Reading a minibinder interface on an integron gene cassette protein

The target is a bacterial integron gene cassette protein, or possibly one domain of it: MGMFDEVRFSYRMPDGFKGGSFQTKSLDCLMDMYEVTPAGRLVRTHVFEETDRPLGDMNFSGELHMRGEFGGGDYTLEFVDGSLAAIRCKGIAGRLLFDPAHCINEQNDIMNA

The starting binder is a 63-residue helical miniprotein: MSEEKIERMVDDRVKRKEESFKFQRDEGLKKLPGFDPKEAEENFKEYIEEIKEILREHLRKNN

The predicted pose of the binder on its target:
Amino acid sequence: MGMFDEVRFSYRMPDGFKGGSFQTKSLDCLMDMYEVTPAGRLVRTHVFEETDRPLGDMNFSGELHMRGEFGGGDYTLEFVDGSLAAIRCKGIAGRLLFDPAHCINEQNDIMNA
Amino acid sequence: MSEEKIERMVDDRVKRKEESFKFQRDEGLKKLPGFDPKEAEENFKEYIEEIKEILREHLRKNN
């Protein structure tokens, strides 16, 4: 196991994995921590070492490949103009649009009660 | 950088990883087929020790 970064993404992934923590090598691999917000923004929330790398919104565009920790699958997050647009899941054909209703929070968990 | 500082940085980072595991356990892992809480805790402890060594090696190389 080598250097990576951690991404927190509280989202019901297309394969049924209830997202929390993911590992990625698509960023700087400095053991930093990131979050994908309910608005679909990638935010660096913690840097491991003292650096000139500020916290905050990364305005990231492109593909972020990640693996769910503790039993999750392999995923690709597609960011367009700094916002998450779609998710691809290994073993499921096609791309699935990012939908804030799949974010894991108290309100979304109650919506169909 | 002293070994004492290295250990403090490693401990701080690991504490954040422990919070991630706790959240994932409570919100996801226990709902997976075959989930065993004792096995999950043991696997996590091994994972944490691997993380610690990765962090130590990196910090020592950069000093």
């Amino acid at each position: 196991m080598g250097m990576f970064d951690e991404v927190r993404f509280s989202y019901r992934m297309p394969d049924g994995f209830k997202g929390g923590s993911f590992q990625t090598k698509s960023l700087d691999c400095l053991m930093d921590m990131y979050e994908v917000t309910p608005a679909g923004r990638l935010v660096r929330t913690h840097v491991f070492e003292e650096t000139d790398r500020p916290l905050g919104d990364m305005n990231f565009s492109g593909e972020l490949h990640m693996r769910g920790e503790f039993g999750g699958g392999d995923y690709t997050l597609e960011f367009v103009d700094g916002s998450l647009a779609a998710i691809r899941c290994k073993g499921i054909a096609g791309r699935l649009l990012f939908d804030p209703a799949h974010c894991i929070n108290e309100q979304n968990d109650i919506m169909n009660a | 950088m002293s070994e004492e500082k290295i250990e403090r940085m490693v401990d701080d980072r690991v504490k954040r990883k422990e919070e991630s595991f706790k959240f994932q356990r409570d919100e996801g892992l226990k709902k997976l087929p075959g989930f065993d809480p004792k096995e999950a805790e043991e696997n996590f402890k091994e994972y944490i020790e691997e993380i610690k060594e990765i962090l130590r090696e990196h910090l020592r190389k950069n000093n």

The site spans target strands bearing Glu6, Arg8 and Met33, and loops bearing Met1, Phe4, Met31, Phe48 and Phe70. All structures and effects described here come from modelling, and none has been checked by experiment. Each design mutates the reference, the best binder so far, which at first is the starting sequence.

What happens when binder Lys17 changes to Glu?

Prediction: The modelled interface is essentially unchanged. Salt bridges to target Glu6 and Glu69 give way to a like charge near Glu6. The contacts do not explain why this costs so little.

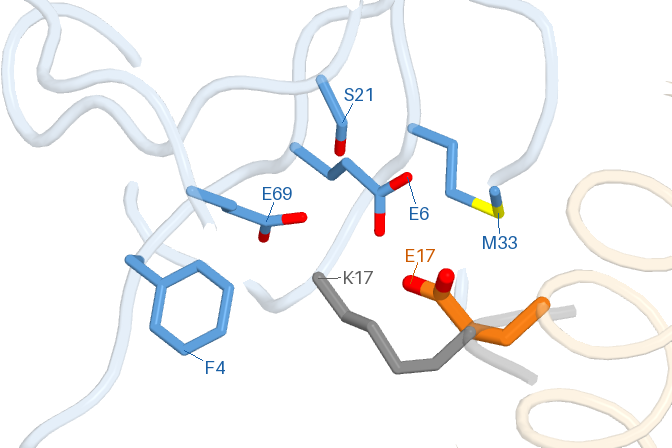
Lys17 to Glu near target Glu6 and Glu69, with the old side chain gray, the new one orange and target residues blue. Here and below, any dashes link polar atoms that lie close in one sampled model; only those that persist from model to model count as bonds in the text.

How does a design with Leu29 to Met and Ile51 to Tyr fare?

Prediction: It is level with the reference. Met29 still rests on target Phe70, while Tyr51 keeps target Phe4 and Met31 and trades Met1 for a hydrogen bond to Glu6. Binder Arg16 loses target His46, so gains and losses may cancel.

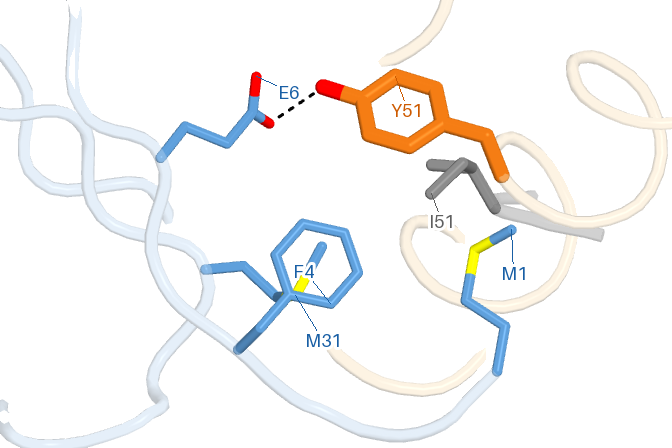
Ile51 to Tyr among target Met1, Phe4, Glu6 and Met31.

What about Phe23 to Gln with Ile51 to Trp?

Prediction: The modelled interface deteriorates sharply, and the binder cannot be placed reliably. Phe23 only grazes target Arg8, whereas Ile51 nestles against target Met1, Phe4 and Met31. Tryptophan may be too bulky there, though neither mutation is tested alone.

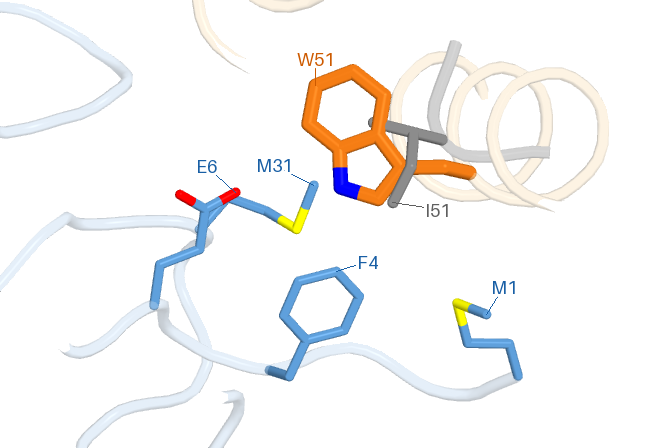
Ile51 to Trp beside target Met1, Phe4 and Met31.

What follows from Ile51 to Val and Leu55 to Pro?

Prediction: A large deterioration, with no dependable binding geometry. Both original residues touch target Met31, and Leu55 also meets target Phe48. Proline could disrupt the second helix, but the shorter valine may contribute.

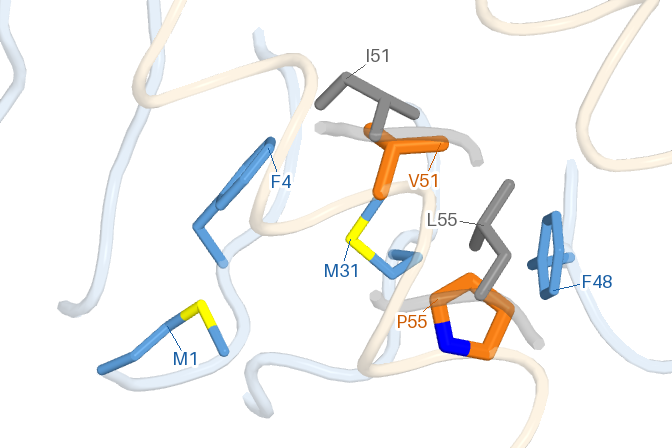
Ile51 to Val and Leu55 to Pro with target Phe4, Met31 and Phe48.

And Leu55 to Lys alone?

Prediction: The modelled interface deteriorates severely, leaving the binder's position uncertain. The greasy surface of target Met31 and Phe48 probably suits leucine far better than a charged side chain.

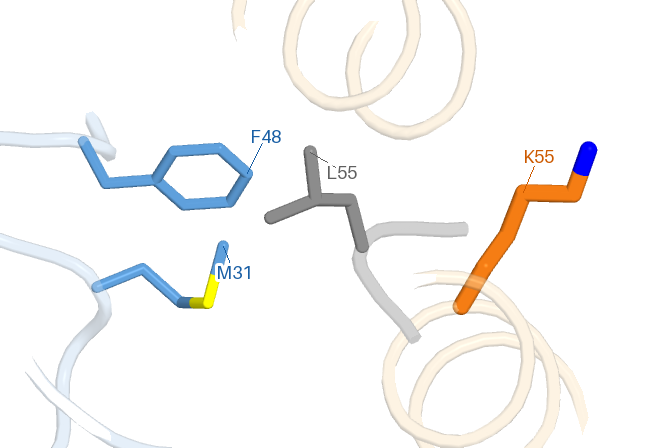
Leu55 to Lys beside target Met31 and Phe48.

What do Leu29 to Arg and Ile54 to Val do together?

Prediction: Little changes. Arg29 keeps target Phe70 and adds Gly19, perhaps packing through its long hydrocarbon stem. Val54 retains target Met1, Met3 and Met31.

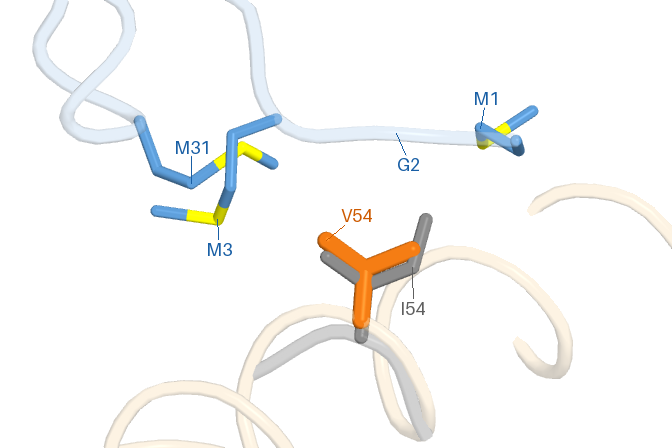
Ile54 to Val with target Met1, Met3 and Met31.

How does Met9 to Tyr compare?

Prediction: The modelled interface is far poorer, and no trustworthy arrangement emerges. Met9, on the first helix, lies against target Phe48 and Glu49, where a rigid ring may not fit as a flexible chain does.

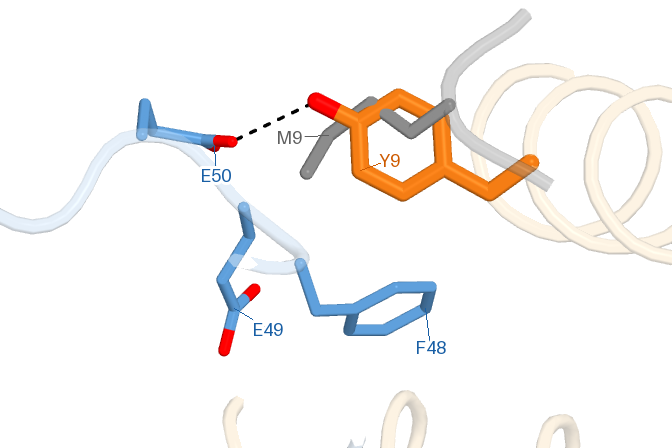
Met9 to Tyr near target Phe48 and Glu49.

What is the effect of Gln24 to Ser?

Prediction: The modelled interface improves, and this design becomes the reference. Gln24 hydrogen-bonds to the backbone of target Ser21, while serine brings contact with target Phe70. Its smaller size may let the first helix settle closer.

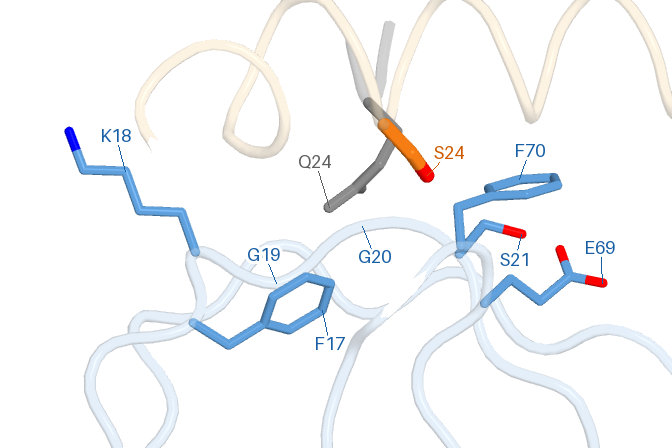
Gln24 to Ser with target Gly19, Ser21 and Phe70.

With Ser24 in place, what does Arg13 to Tyr do?

Prediction: The modelled interface holds steady. Arginine's salt bridge to target Glu6 and hydrogen bond to the target Met31 backbone disappear. The ring lies against target Met31 and Phe48, which may compensate.

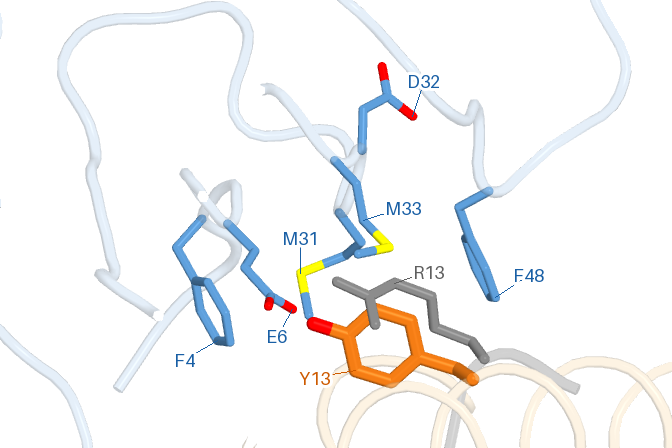
Arg13 to Tyr among target Glu6, Met31 and Phe48.

What comes of Lys17 to Tyr?

Prediction: The modelled interface deteriorates. Tyr17 touches target Phe4 instead of pairing with Glu6 and Glu69, and binder Tyr47 loses its hydrogen bond to target Glu69. Since glutamate is tolerated here, ring bulk is a likelier cause than the lost salt bridges.

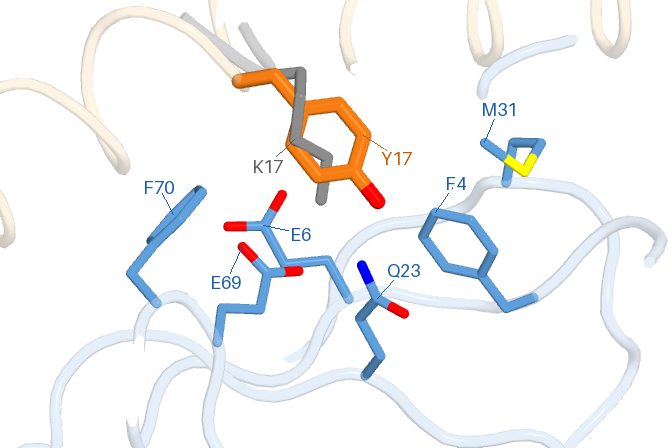
Lys17 to Tyr near target Phe4, Glu6 and Glu69.

How does binder Lys31 to Asp fare?

Prediction: The modelled interface improves, and Asp31 joins the reference. Neither side chain holds a steady target contact, so the cause is unclear. A negative charge may be more comfortable near target Lys18.

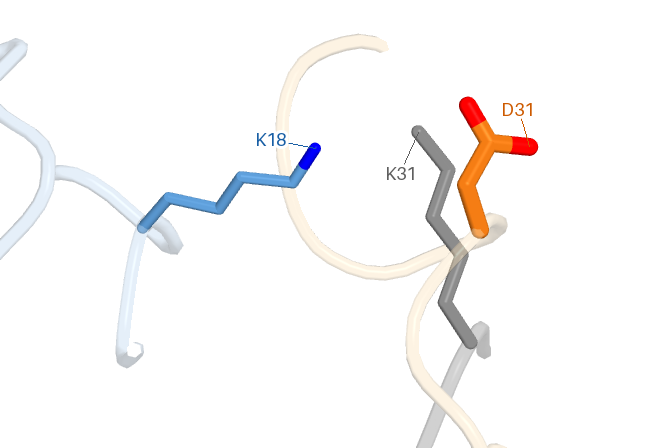
Lys31 to Asp with target Lys18.

What results from Glu27 to Leu with Ile54 to Met?

Prediction: The modelled interface improves, and both mutations are carried forward. Glu27 has no lasting contact, but Leu27 reaches target Ser10, Lys18, Gly19 and Ile104. On the second helix, Met54 keeps target Met1, Gly2 and Met3 and, relative to the reference, adds Phe4 and Met31. Broader nonpolar packing probably helps, though the credit cannot be divided.

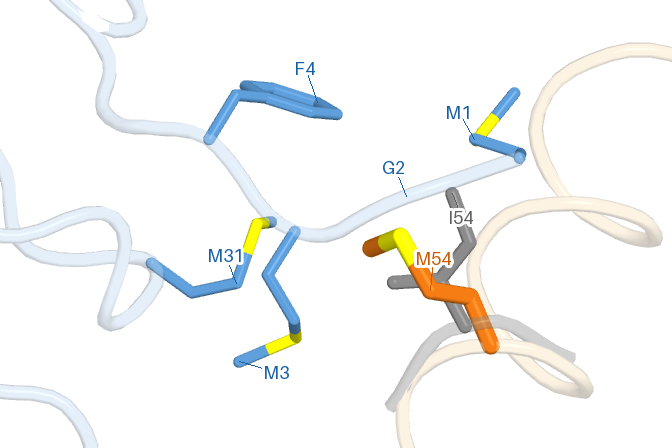
Ile54 to Met among target Met1, Met3, Phe4 and Met31.

What about His58 to Arg?

Prediction: There is no appreciable difference, so His58 stays. Arginine keeps target Met3 and turns a hydrogen bond with target Glu49 into a salt bridge. Binder Met9 loses its contact with that glutamate, possibly offsetting the gain.

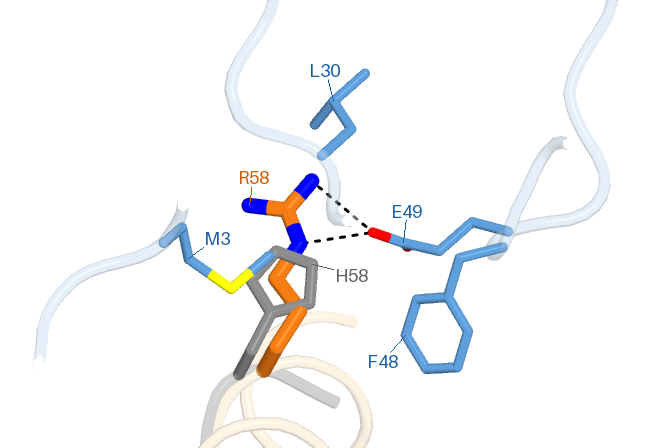
His58 to Arg beside target Met3 and Glu49.

What happens with Phe23 to Tyr and Leu27 to Asp?

Prediction: The modelled interface deteriorates greatly. Tyr23 keeps target Arg8 but loses Gly20, and Asp27 only brushes target Lys18. The backbone hydrogen bond from binder Gly28 to target Gly19 also goes. Lost leucine packing is a plausible cause, although it is not isolated.

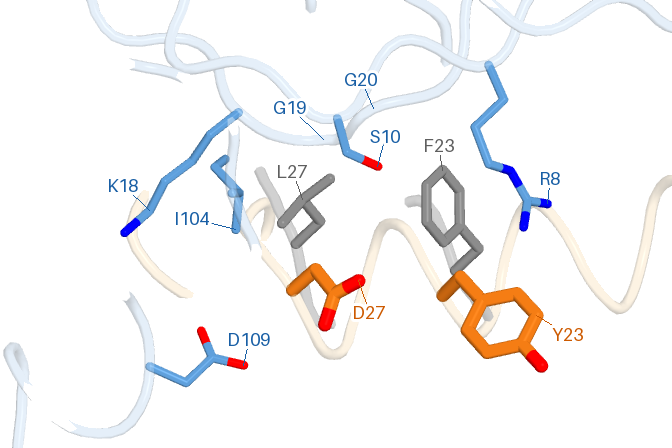
Phe23 to Tyr and Leu27 to Asp with target Arg8, Ser10, Lys18 and Ile104.

How does His58 to Ile turn out?

Prediction: The deterioration is large. Isoleucine touches target Met3, Met31 and Phe48 but cannot hydrogen-bond to Glu49, and binder Met9 loses target Phe48 and Glu49. Histidine and arginine both give that glutamate a polar partner, which may matter more than extra packing.

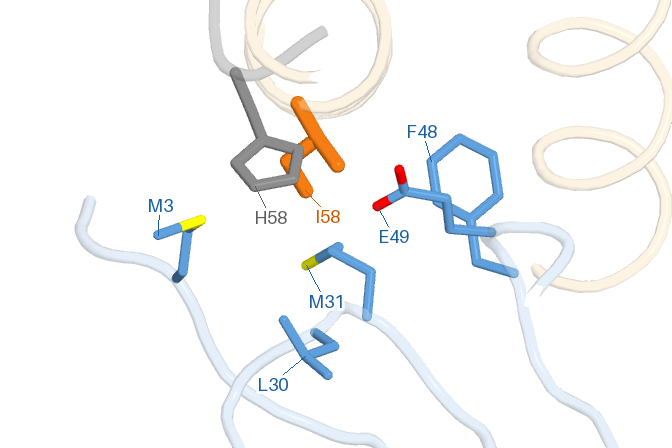
His58 to Ile among target Met3, Met31, Phe48 and Glu49.

What do Leu27 to Tyr and Ile51 to Tyr yield?

Prediction: A much poorer modelled interface. Tyr27 keeps target Lys18 and Ile104 but exchanges Ser10 and Gly19 for Asp109. Tyr51 adds target Met31, while binder Arg13 loses its salt bridge to target Glu6. Tyr51 is tolerated in an earlier pairing, which casts suspicion on Tyr27, but the background differs.

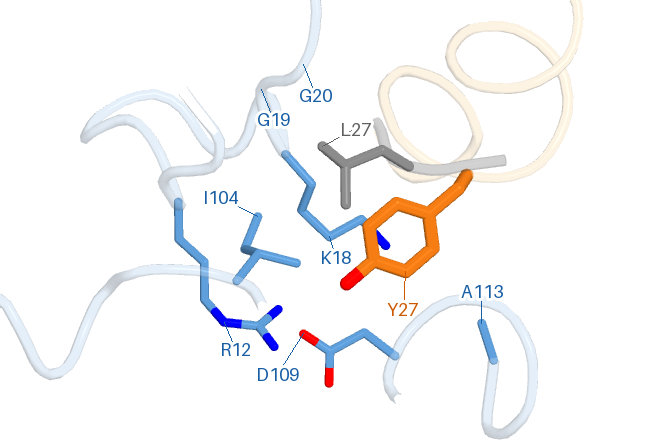
Leu27 to Tyr near target Lys18, Gly19, Ile104 and Asp109.

What is the effect of Arg13 to Lys?

Prediction: The modelled interface stays about the same, and the reference stands. Lysine keeps the hydrogen bond to the target Met31 backbone and the contact with target Phe48. The salt bridge to target Glu6 again appears dispensable.

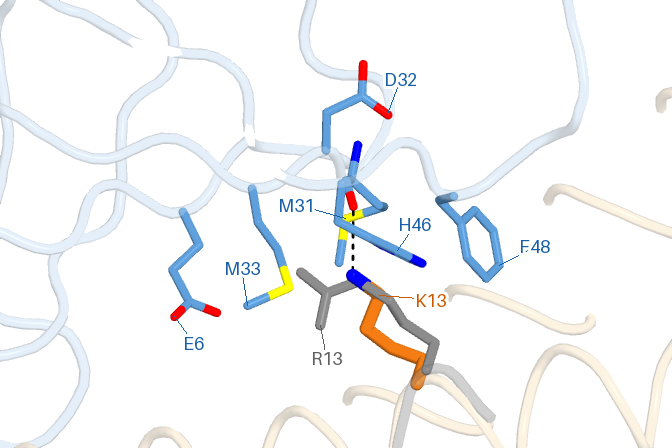
Arg13 to Lys with target Glu6, Met31 and Phe48.

How do Ser20 to Tyr and Glu50 to Val fare?

Prediction: The modelled interface deteriorates steeply. Serine's hydrogen bonds to target Glu6 and Arg8 give way to ring packing against both and target Met33. Val50 touches target Met1, as glutamate does. Binder Phe23 and Ser24 also shift their contacts, suggesting crowding by Tyr20 without excluding a role for valine.

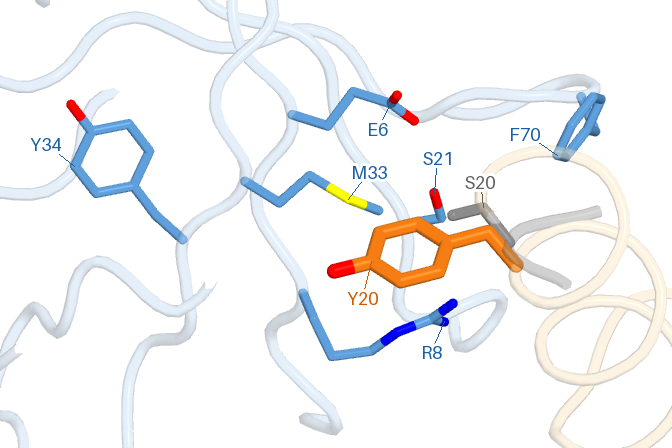
Ser20 to Tyr among target Glu6, Arg8 and Met33.

The best design combines Gln24 to Ser, Glu27 to Leu, Lys31 to Asp and Ile54 to Met: MSEEKIERMVDDRVKRKEESFKFSRDLGLKDLPGFDPKEAEENFKEYIEEIKEMLREHLRKNN

Its modelled interface is confidently placed and greatly improved over the start. In this complex, binder Asp31 does form a salt bridge with target Lys18.

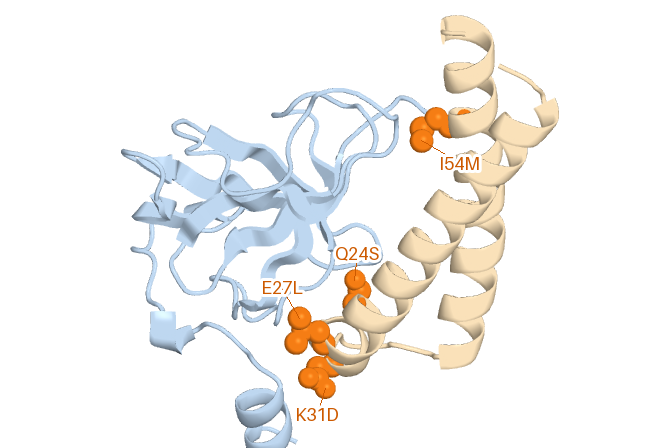
The final complex, with the target pale blue, the binder pale orange and the mutated side chains as orange spheres.

The predictions favor nonpolar binder side chains over the target's loops: Ile51 and Met54 on target Met1 and Phe4; Met9, Leu55 and Leu59 on target Phe48; and Phe21, Leu29, Phe44 and Tyr47 around target Phe70. They also favor small polar residues at binder positions 20 and 24, leucine at 27, aspartate at 31, and a hydrogen-bond donor at 58 for target Glu49. The salt bridges from binder positions 13 and 17 appear replaceable.

On the binder, the predictions disfavor tyrosine at 9 or 17, lysine at 55 and isoleucine at 58. With less certainty, because the mutations come in pairs, they also argue against tyrosine at 20, aspartate or tyrosine at 27, tryptophan at 51 and proline at 55.